A binder for this site on a protostome 14-3-3 domain-containing protein has to solve a problem of mixed chemistry. The helices present leucines, valines and aromatic rings among arginines, lysines and polar side chains, and covering the greasy groups risks stripping water from the charged ones beside them.

The target sequence is: MSSSMSGWLTSSNISGREDLVHIAKLAEQAERYDDMATAMKAVTEKGQELGNEERNLLSVAYKNVVGARRSSWRVISSIESKTEGSERKQSMAKEYRQKIESELQRICKEVLTFSTSI

The starting nanobody is: QWQLVESGGGLVQAGGSLRLSCTASGFEGSPFIEAWYRQTAGNEREWVAFILLDRFISYAKSVKGRFTISRDNAKNTVYLQMNSLKPEDTAVYYCATIEDSDFFPKLGLYWGQGTPVTVSS

In silico complex, binder last:
Amino acid sequence: MSSSMSGWLTSSNISGREDLVHIAKLAEQAERYDDMATAMKAVTEKGQELGNEERNLLSVAYKNVVGARRSSWRVISSIESKTEGSERKQSMAKEYRQKIESELQRICKEVLTFSTSI
Amino acid sequence: QWQLVESGGGLVQAGGSLRLSCTASGFEGSPFIEAWYRQTAGNEREWVAFILLDRFISYAKSVKGRFTISRDNAKNTVYLQMNSLKPEDTAVYYCATIEDSDFFPKLGLYWGQGTPVTVSS
């Protein structure tokens, strides 16, 4: 399995709410928005209502991760539509576009879950 | 302030069709995610479908191929076309929206009041 933020948080024993928020702020400064989103998702999983700062960090993280996937989707969709004369290359582009779409679906479901969490 | 109003629910025979509408008013920004959920008595709300601003559409496995989500930007309205309805589709259907400009000061989710759908055998 590829390196993951969730795995790193676990192996580093980072699970406290304040520590997760601190990691999210570091990830923001480093422009590592997937890490930022993972940290803030972990904050939401504590079950307590989010404060204003936490809500802002969650918003920034998820806007960026969705934006990046939308941008990637546009690029790959353009390549797919312009690929002629190579069935294999077009099929590879289609498959990769579908992978990005699956990531978008998962991320958007996470956003909806936060908004309907118990 | 946002208000979401669902309409189009009702009683229909199995195999029939309904089109649900969700119209937003008081809308100052752009929607980020627009979704349909449904809820049967005694159960949690179940996600049905969503549409993201740039036409990304996704469906729950149980409705894929039978339901179609769409949007009319001029009317600020989201539709759920429900075909080949089954008794297990009986539920109160809710639309939900997350606004782009207010993404998460409130975790940005606005709900409609729901529209009941009953599918009889």

Residues are numbered sequentially along each chain, without an antibody numbering scheme. The structures and effects described here come from a structural model, so they are plausible predictions that no experiment has checked.

At the outset, the nanobody's Ile33, Phe50 and Leu52 gather around target Cys108, while its CDR3 residues Phe103 and Phe104 lie near target Ser59. Each step mutates the baseline, meaning the best design so far.

The first step, A35L+I98F, weakens predicted binding. In CDR1, Leu35 rests against target Leu112, which alanine only grazed, and in CDR3, Phe98 reaches the same leucine while keeping target Val111. The nanobody shifts, gaining some CDR2 contacts but losing others with target Leu112, Ser115 and Thr116. Two enlarged side chains may be crowding one spot, and neither is kept.

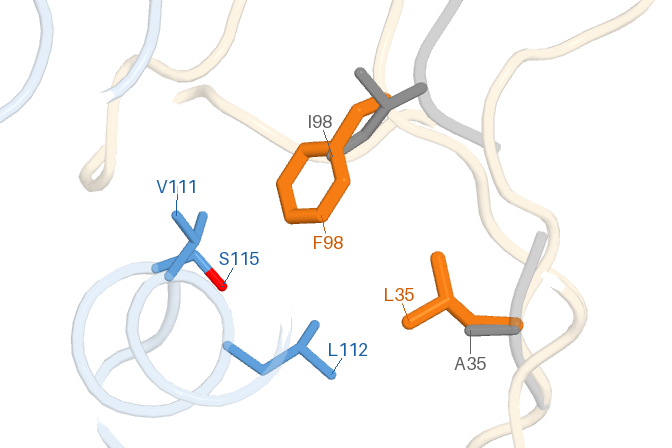
A35L+I98F near target Val111, Leu112 and Ser115, with the old binder laid onto the new pose, old side chains in gray, new ones in orange and target residues in blue. Here and below, any dashes link polar atoms that lie close in one sampled model; the text follows the consensus of the predictions, so the two can differ.

F50M+K106W leaves predicted binding about where it was. Methionine at CDR2 position 50 keeps the ring's contacts with target Gln105, Cys108 and Leu112, giving up only Lys109. In CDR3, Trp106 meets target Arg55, where lysine had no steady partner. A flexible hydrophobe seems able to stand in for the ring, unless the tryptophan masks a loss. The baseline stays.

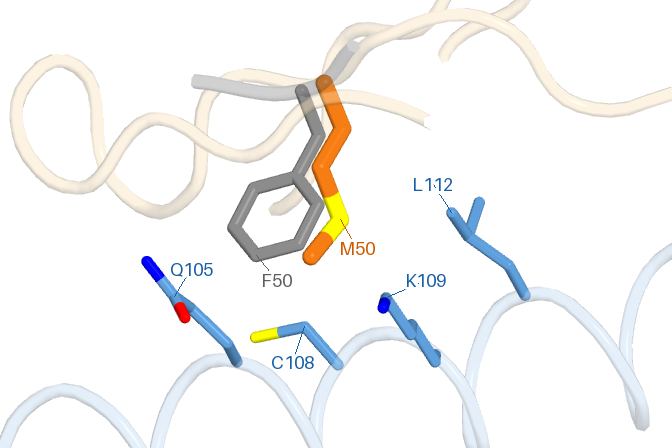
F50M beside target Gln105, Cys108, Lys109 and Leu112.

With I33E+F56S+S58E, predicted binding is again little changed. CDR1 position 33 trades its packing on target Cys108, Val111 and Leu112 for a salt bridge to Arg70. In CDR2, Ser56 loses the ring's contact with target Leu104, and Glu58 pairs with target Lys109 in place of a hydrogen bond to Gln105. The pose shifts, and the new ion pairs may roughly repay the lost burial, but nothing is carried forward.

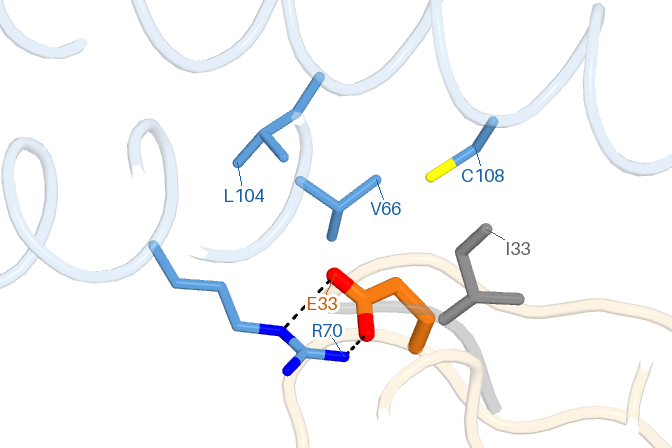
I33E among target Val66, Arg70, Leu104 and Cys108, with the old binder superposed on the new pose.

A35V+D100P makes no appreciable difference to predicted binding and is set aside. Valine closes the gap to target Leu112, while CDR3 position 100 has no lasting contact as either residue. There is evidently room for more than alanine at binder position 35, with no sign of a reward for filling it.

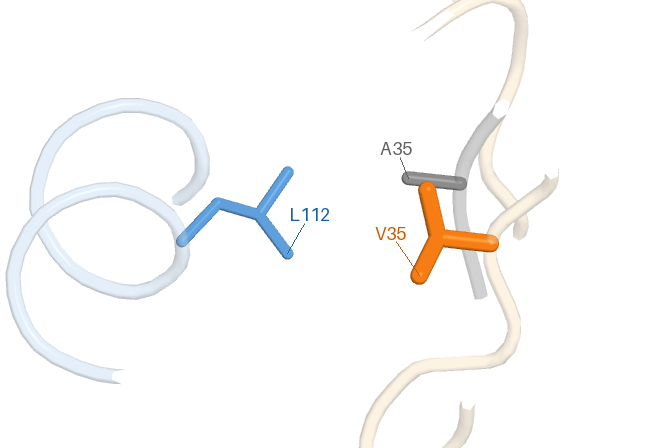
A35V next to target Leu112.

Predicted binding also holds level with I33M+F103L+P105Y. Met33 keeps target Cys108 and Leu112 but lets go of Val111. Leu103 retains target Lys63 and makes a backbone hydrogen bond to Ser59, losing the ring's contacts with Tyr62 and Val111. Tyr105 lacks proline's backbone hydrogen bond to target Arg55. The contacts do not explain why these losses cost so little. The baseline is unchanged.

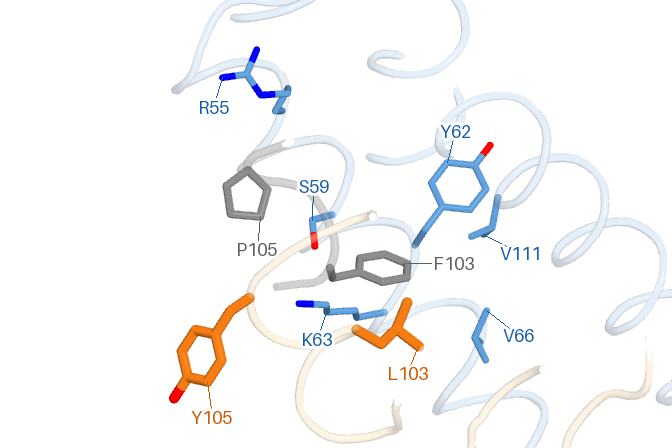
F103L+P105Y with target Arg55, Ser59, Tyr62, Lys63, Val66 and Val111.

A35D+S58T+Y59N makes predicted binding much weaker and is rejected. The model cannot place this variant reliably, so we have only the old contacts to reason from. Binder Ser58 hydrogen-bonds to target Gln105, and its neighbour Tyr59 has no steady partner. I suspect the aspartate, which would put a charge against target Leu112, although the two CDR2 mutations could contribute.

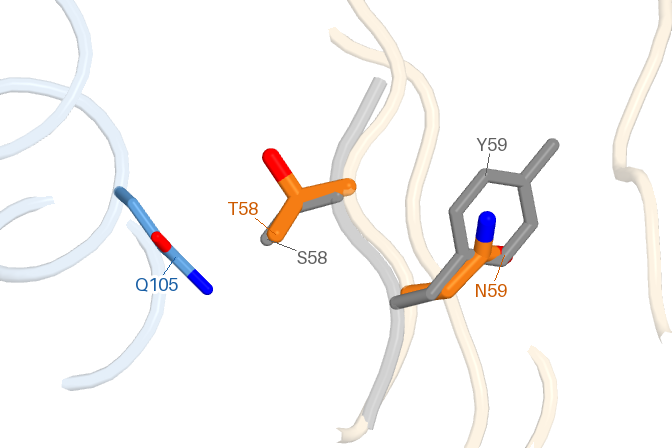
S58T+Y59N near target Gln105, with the variant laid onto the earlier design's pose.

F50I+I98Y gives weaker predicted binding and is also dropped. Again no dependable pose emerges. Isoleucine may be unable to span target Gln105, Cys108, Lys109 and Leu112 as binder Phe50 does, or tyrosine may be too bulky beside target Val111. Both aromatic replacements at position 98 have now accompanied a setback, though neither was made alone.

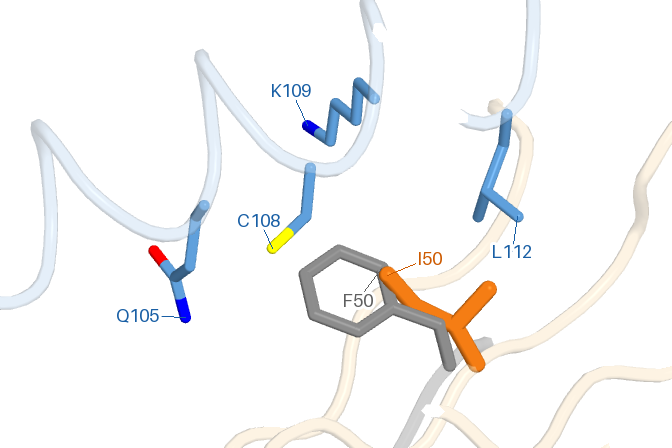
F50I with target Gln105, Cys108, Lys109 and Leu112.

After A35I+S58Y+P105A, predicted binding is essentially the same, and the baseline stands. Ile35 presses on target Leu112, Tyr58 lies against target Gln105 without serine's hydrogen bond, and Ala105 loses the backbone bond to target Arg55. Since isoleucine is as large as leucine, size at position 35 alone is unlikely to explain the first step.

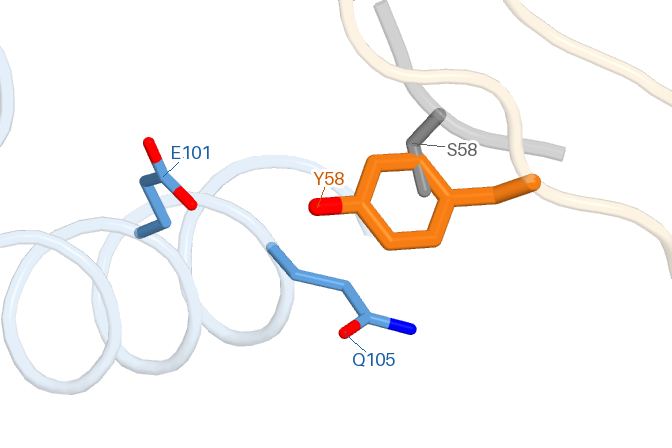
S58Y beside target Glu101 and Gln105.

L52Y+D54E+I98S neither strengthens nor weakens predicted binding noticeably, and is not kept. In CDR2, Tyr52 holds on to target Cys108 and exchanges Leu104 for Val66, while position 54 stays out of contact. Ser98 no longer reaches target Val111, and the backbone of binder Ile57 gains a hydrogen bond to target Gln105. Position 98 appears to tolerate shrinking better than it tolerates a ring.

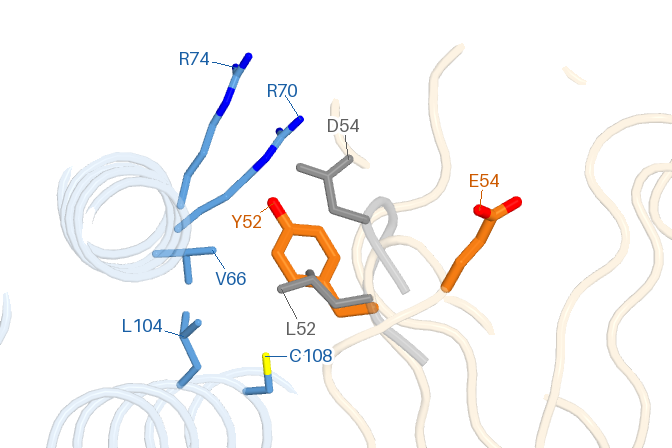
L52Y+D54E near target Val66, Arg70, Arg74, Leu104 and Cys108.

For F56Y+F104V, predicted binding is comparable to the baseline, which remains in place. Tyr56 leaves target Leu104 to lie against Trp73 and Glu101, hydrogen-bonding to the tryptophan. Val104 merely brushes target Ser59, whereas phenylalanine covered Arg55, Leu58 and Ser59. A gain in CDR2 could be cancelling a loss in CDR3, or both effects could be small.

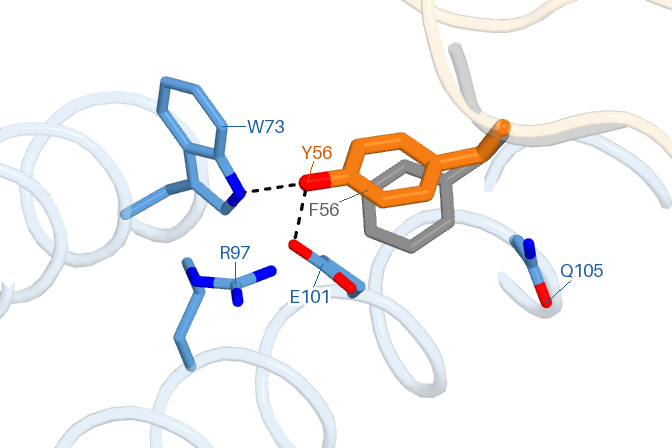
F56Y among target Trp73, Arg97, Glu101 and Gln105, with the old binder laid onto the new pose.

L52E+D54S+F56P weakens predicted binding sharply and is discarded. The variant has no trustworthy pose. In the baseline, binder Leu52 and Phe56 both cover target Leu104, and Leu52 also meets Cys108. A carboxylate would be costly to bury there, and proline may distort the CDR2 backbone. Losing the ring is a less likely cause, since serine was tolerated at position 56.

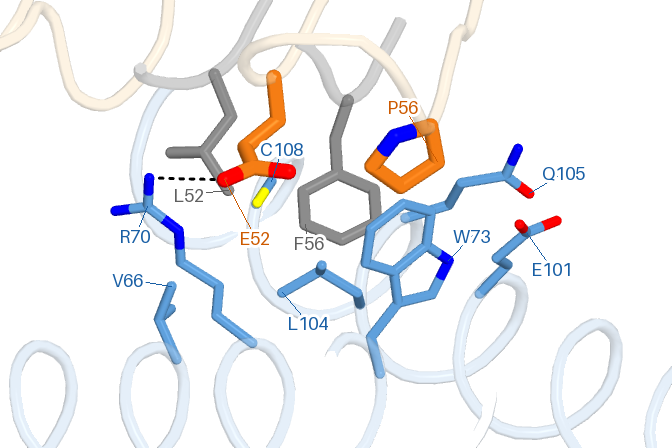
L52E+F56P with target residues including Arg70, Trp73, Leu104 and Cys108.

K106R+L109R strengthens predicted binding and becomes the new baseline. Neither CDR3 arginine has a steady target contact, and the packing of binder Leu109 on target Ser115 and Thr116 is gone. Elsewhere, binder Leu52 gains target Val66 and binder Ile98 gains target Leu112, while the nanobody's own Arg55 comes close to the like charge of target Arg70. These contacts offer no clear explanation, and the benefit may be indirect, through the way the loop sits.

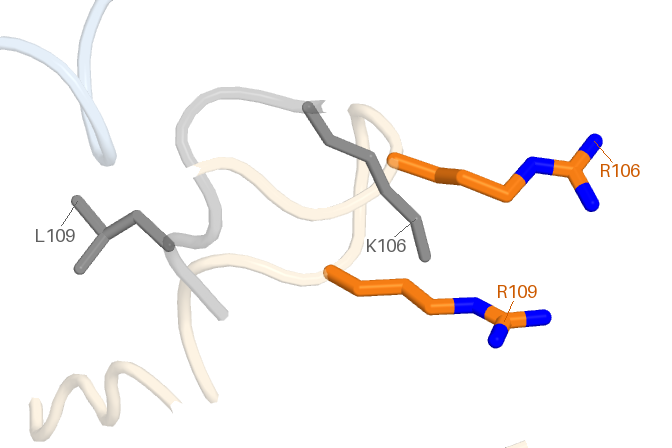
K106R+L109R, with the old binder laid onto the new pose and no target residue near enough to draw.

On this background, L52N+Y110S makes predicted binding far weaker and is not retained. Binder Leu52 had been touching target Val66, Arg70, Leu104 and Cys108, and asparagine keeps only the cysteine. The pose shifts, and binder Ile33 comes off target Val111 and Leu112, although binder Glu99 finds a salt bridge to target Arg70. Position 52 again seems to need nonpolar surface. Binder Tyr110 has no steady target contact, but its loss could unsettle CDR3.

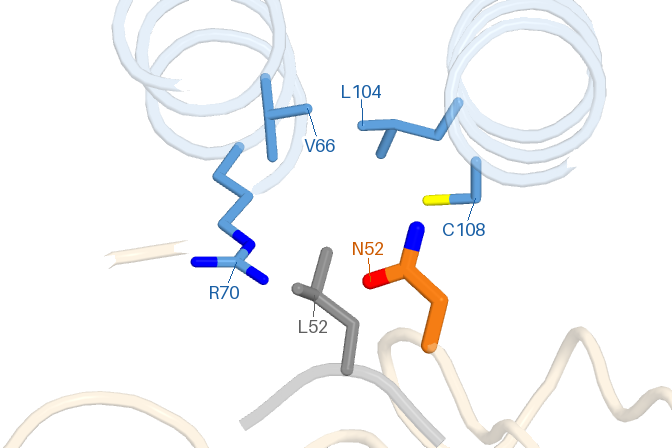
L52N amid target Val66, Arg70, Leu104 and Cys108.

Predicted binding is stronger with F32V+L53E+F56I, and all three mutations join the baseline. Where binder Leu53 simply leaned on target Arg70, glutamate forms salt bridges to both Arg70 and Arg74 and lies against Trp73. Binder position 32 moves from target Val66 to Arg70, and position 56 keeps target Glu101 while exchanging Leu104 for Trp73. Framework Tyr37 gains packing and a hydrogen bond to the backbone of target Leu112. Binder Arg55 no longer crowds target Arg70, though binder Ser58 loses its bond to target Gln105. Matching the arginine pair with an acid is an attractive explanation, but this step does not isolate it.

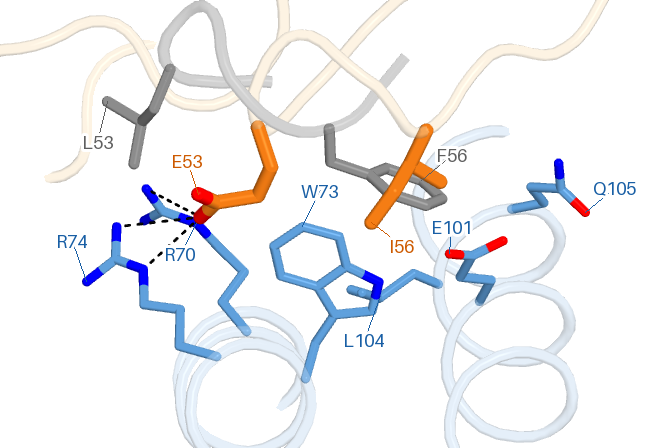
L53E+F56I with target Arg70, Trp73, Arg74, Glu101, Leu104 and Gln105.

L52V+I98L+P105I brings no real change in predicted binding and is left behind. Val52 keeps target Arg70 but falls short of Leu104 and Cys108, while the two CDR3 positions contribute little contact before or after. A close approach between binder Arg55 and target Arg97 also disappears, which may offset the lost packing. With valine and tyrosine both tolerated, hydrophobic character seems to count for more than exact size at position 52.

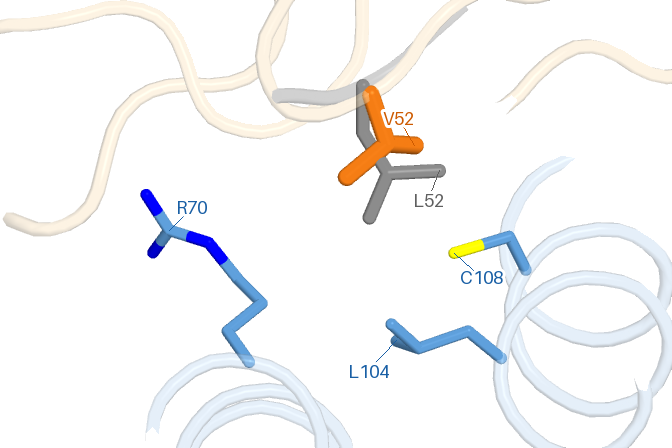
L52V beside target Arg70, Leu104 and Cys108.

P31Q+A35M+F104I leaves predicted binding much as it is, so the baseline holds. In CDR1, Gln31 loses proline's glancing contact with target Arg70, and Met35 sits on target Leu112, as alanine by now does too. Ile104 keeps target Leu58, Ser59 and Phe114 but loses Tyr62, Val111 and Ile118, and its backbone hydrogen bond moves from target Arg55 to Ser59. Binder Ile33 and Tyr37 also lose contacts, perhaps partly repaid by a new hydrogen bond from binder Ser58 to target Lys109.

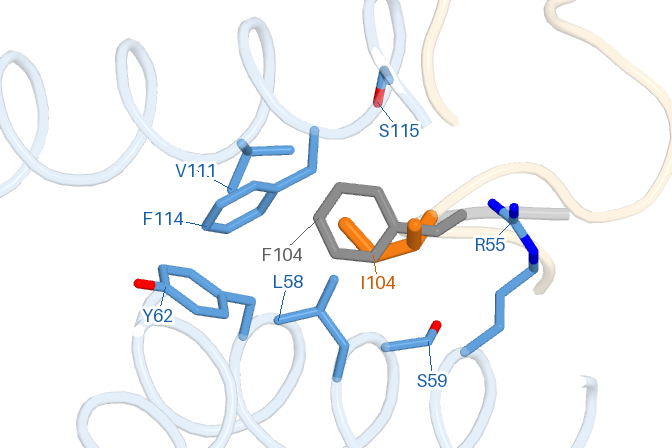
F104I among target Arg55, Leu58, Ser59, Tyr62, Val111, Phe114 and Ser115.

The best design overall carries F32V+L53E+F56I+K106R+L109R. Its predicted binding is far stronger than that of the starting nanobody, and its interface is modelled with confidence.

Its sequence is: QWQLVESGGGLVQAGGSLRLSCTASGFEGSPVIEAWYRQTAGNEREWVAFILEDRIISYAKSVKGRFTISRDNAKNTVYLQMNSLKPEDTAVYYCATIEDSDFFPRLGRYWGQGTPVTVSS

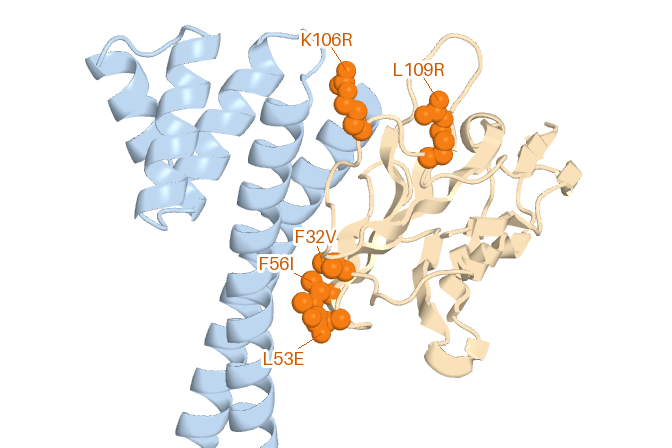
The whole final complex, with the target in pale blue, the binder in pale orange and side chains that differ from the start as orange spheres.

The predictions favor a hydrophobic centre with charge matched at its edge. Binder Ile33, Tyr37, Trp47, Phe50 and Leu52 cover the target helix bearing Leu104, Cys108 and Leu112. Beside them, binder Glu53 pairs with target Arg70 and Arg74, flanked by Val32 and Ile56, the two binder residues introduced with it. Binder Phe103 and Phe104 cover the patch around target Ser59 and Tyr62, although smaller hydrophobes are tolerated at either position. The arginine pair at binder positions 106 and 109 is favored too, without a direct contact to account for it.

The warnings all come from combined mutations, so they remain inferences. The predictions favor keeping nonpolar surface at binder position 52, avoiding glutamate or asparagine there, and keeping position 35 nonpolar, where alanine is enough. They also favor phenylalanine or methionine over isoleucine at 50, no proline at 56, and no aromatic ring at 98.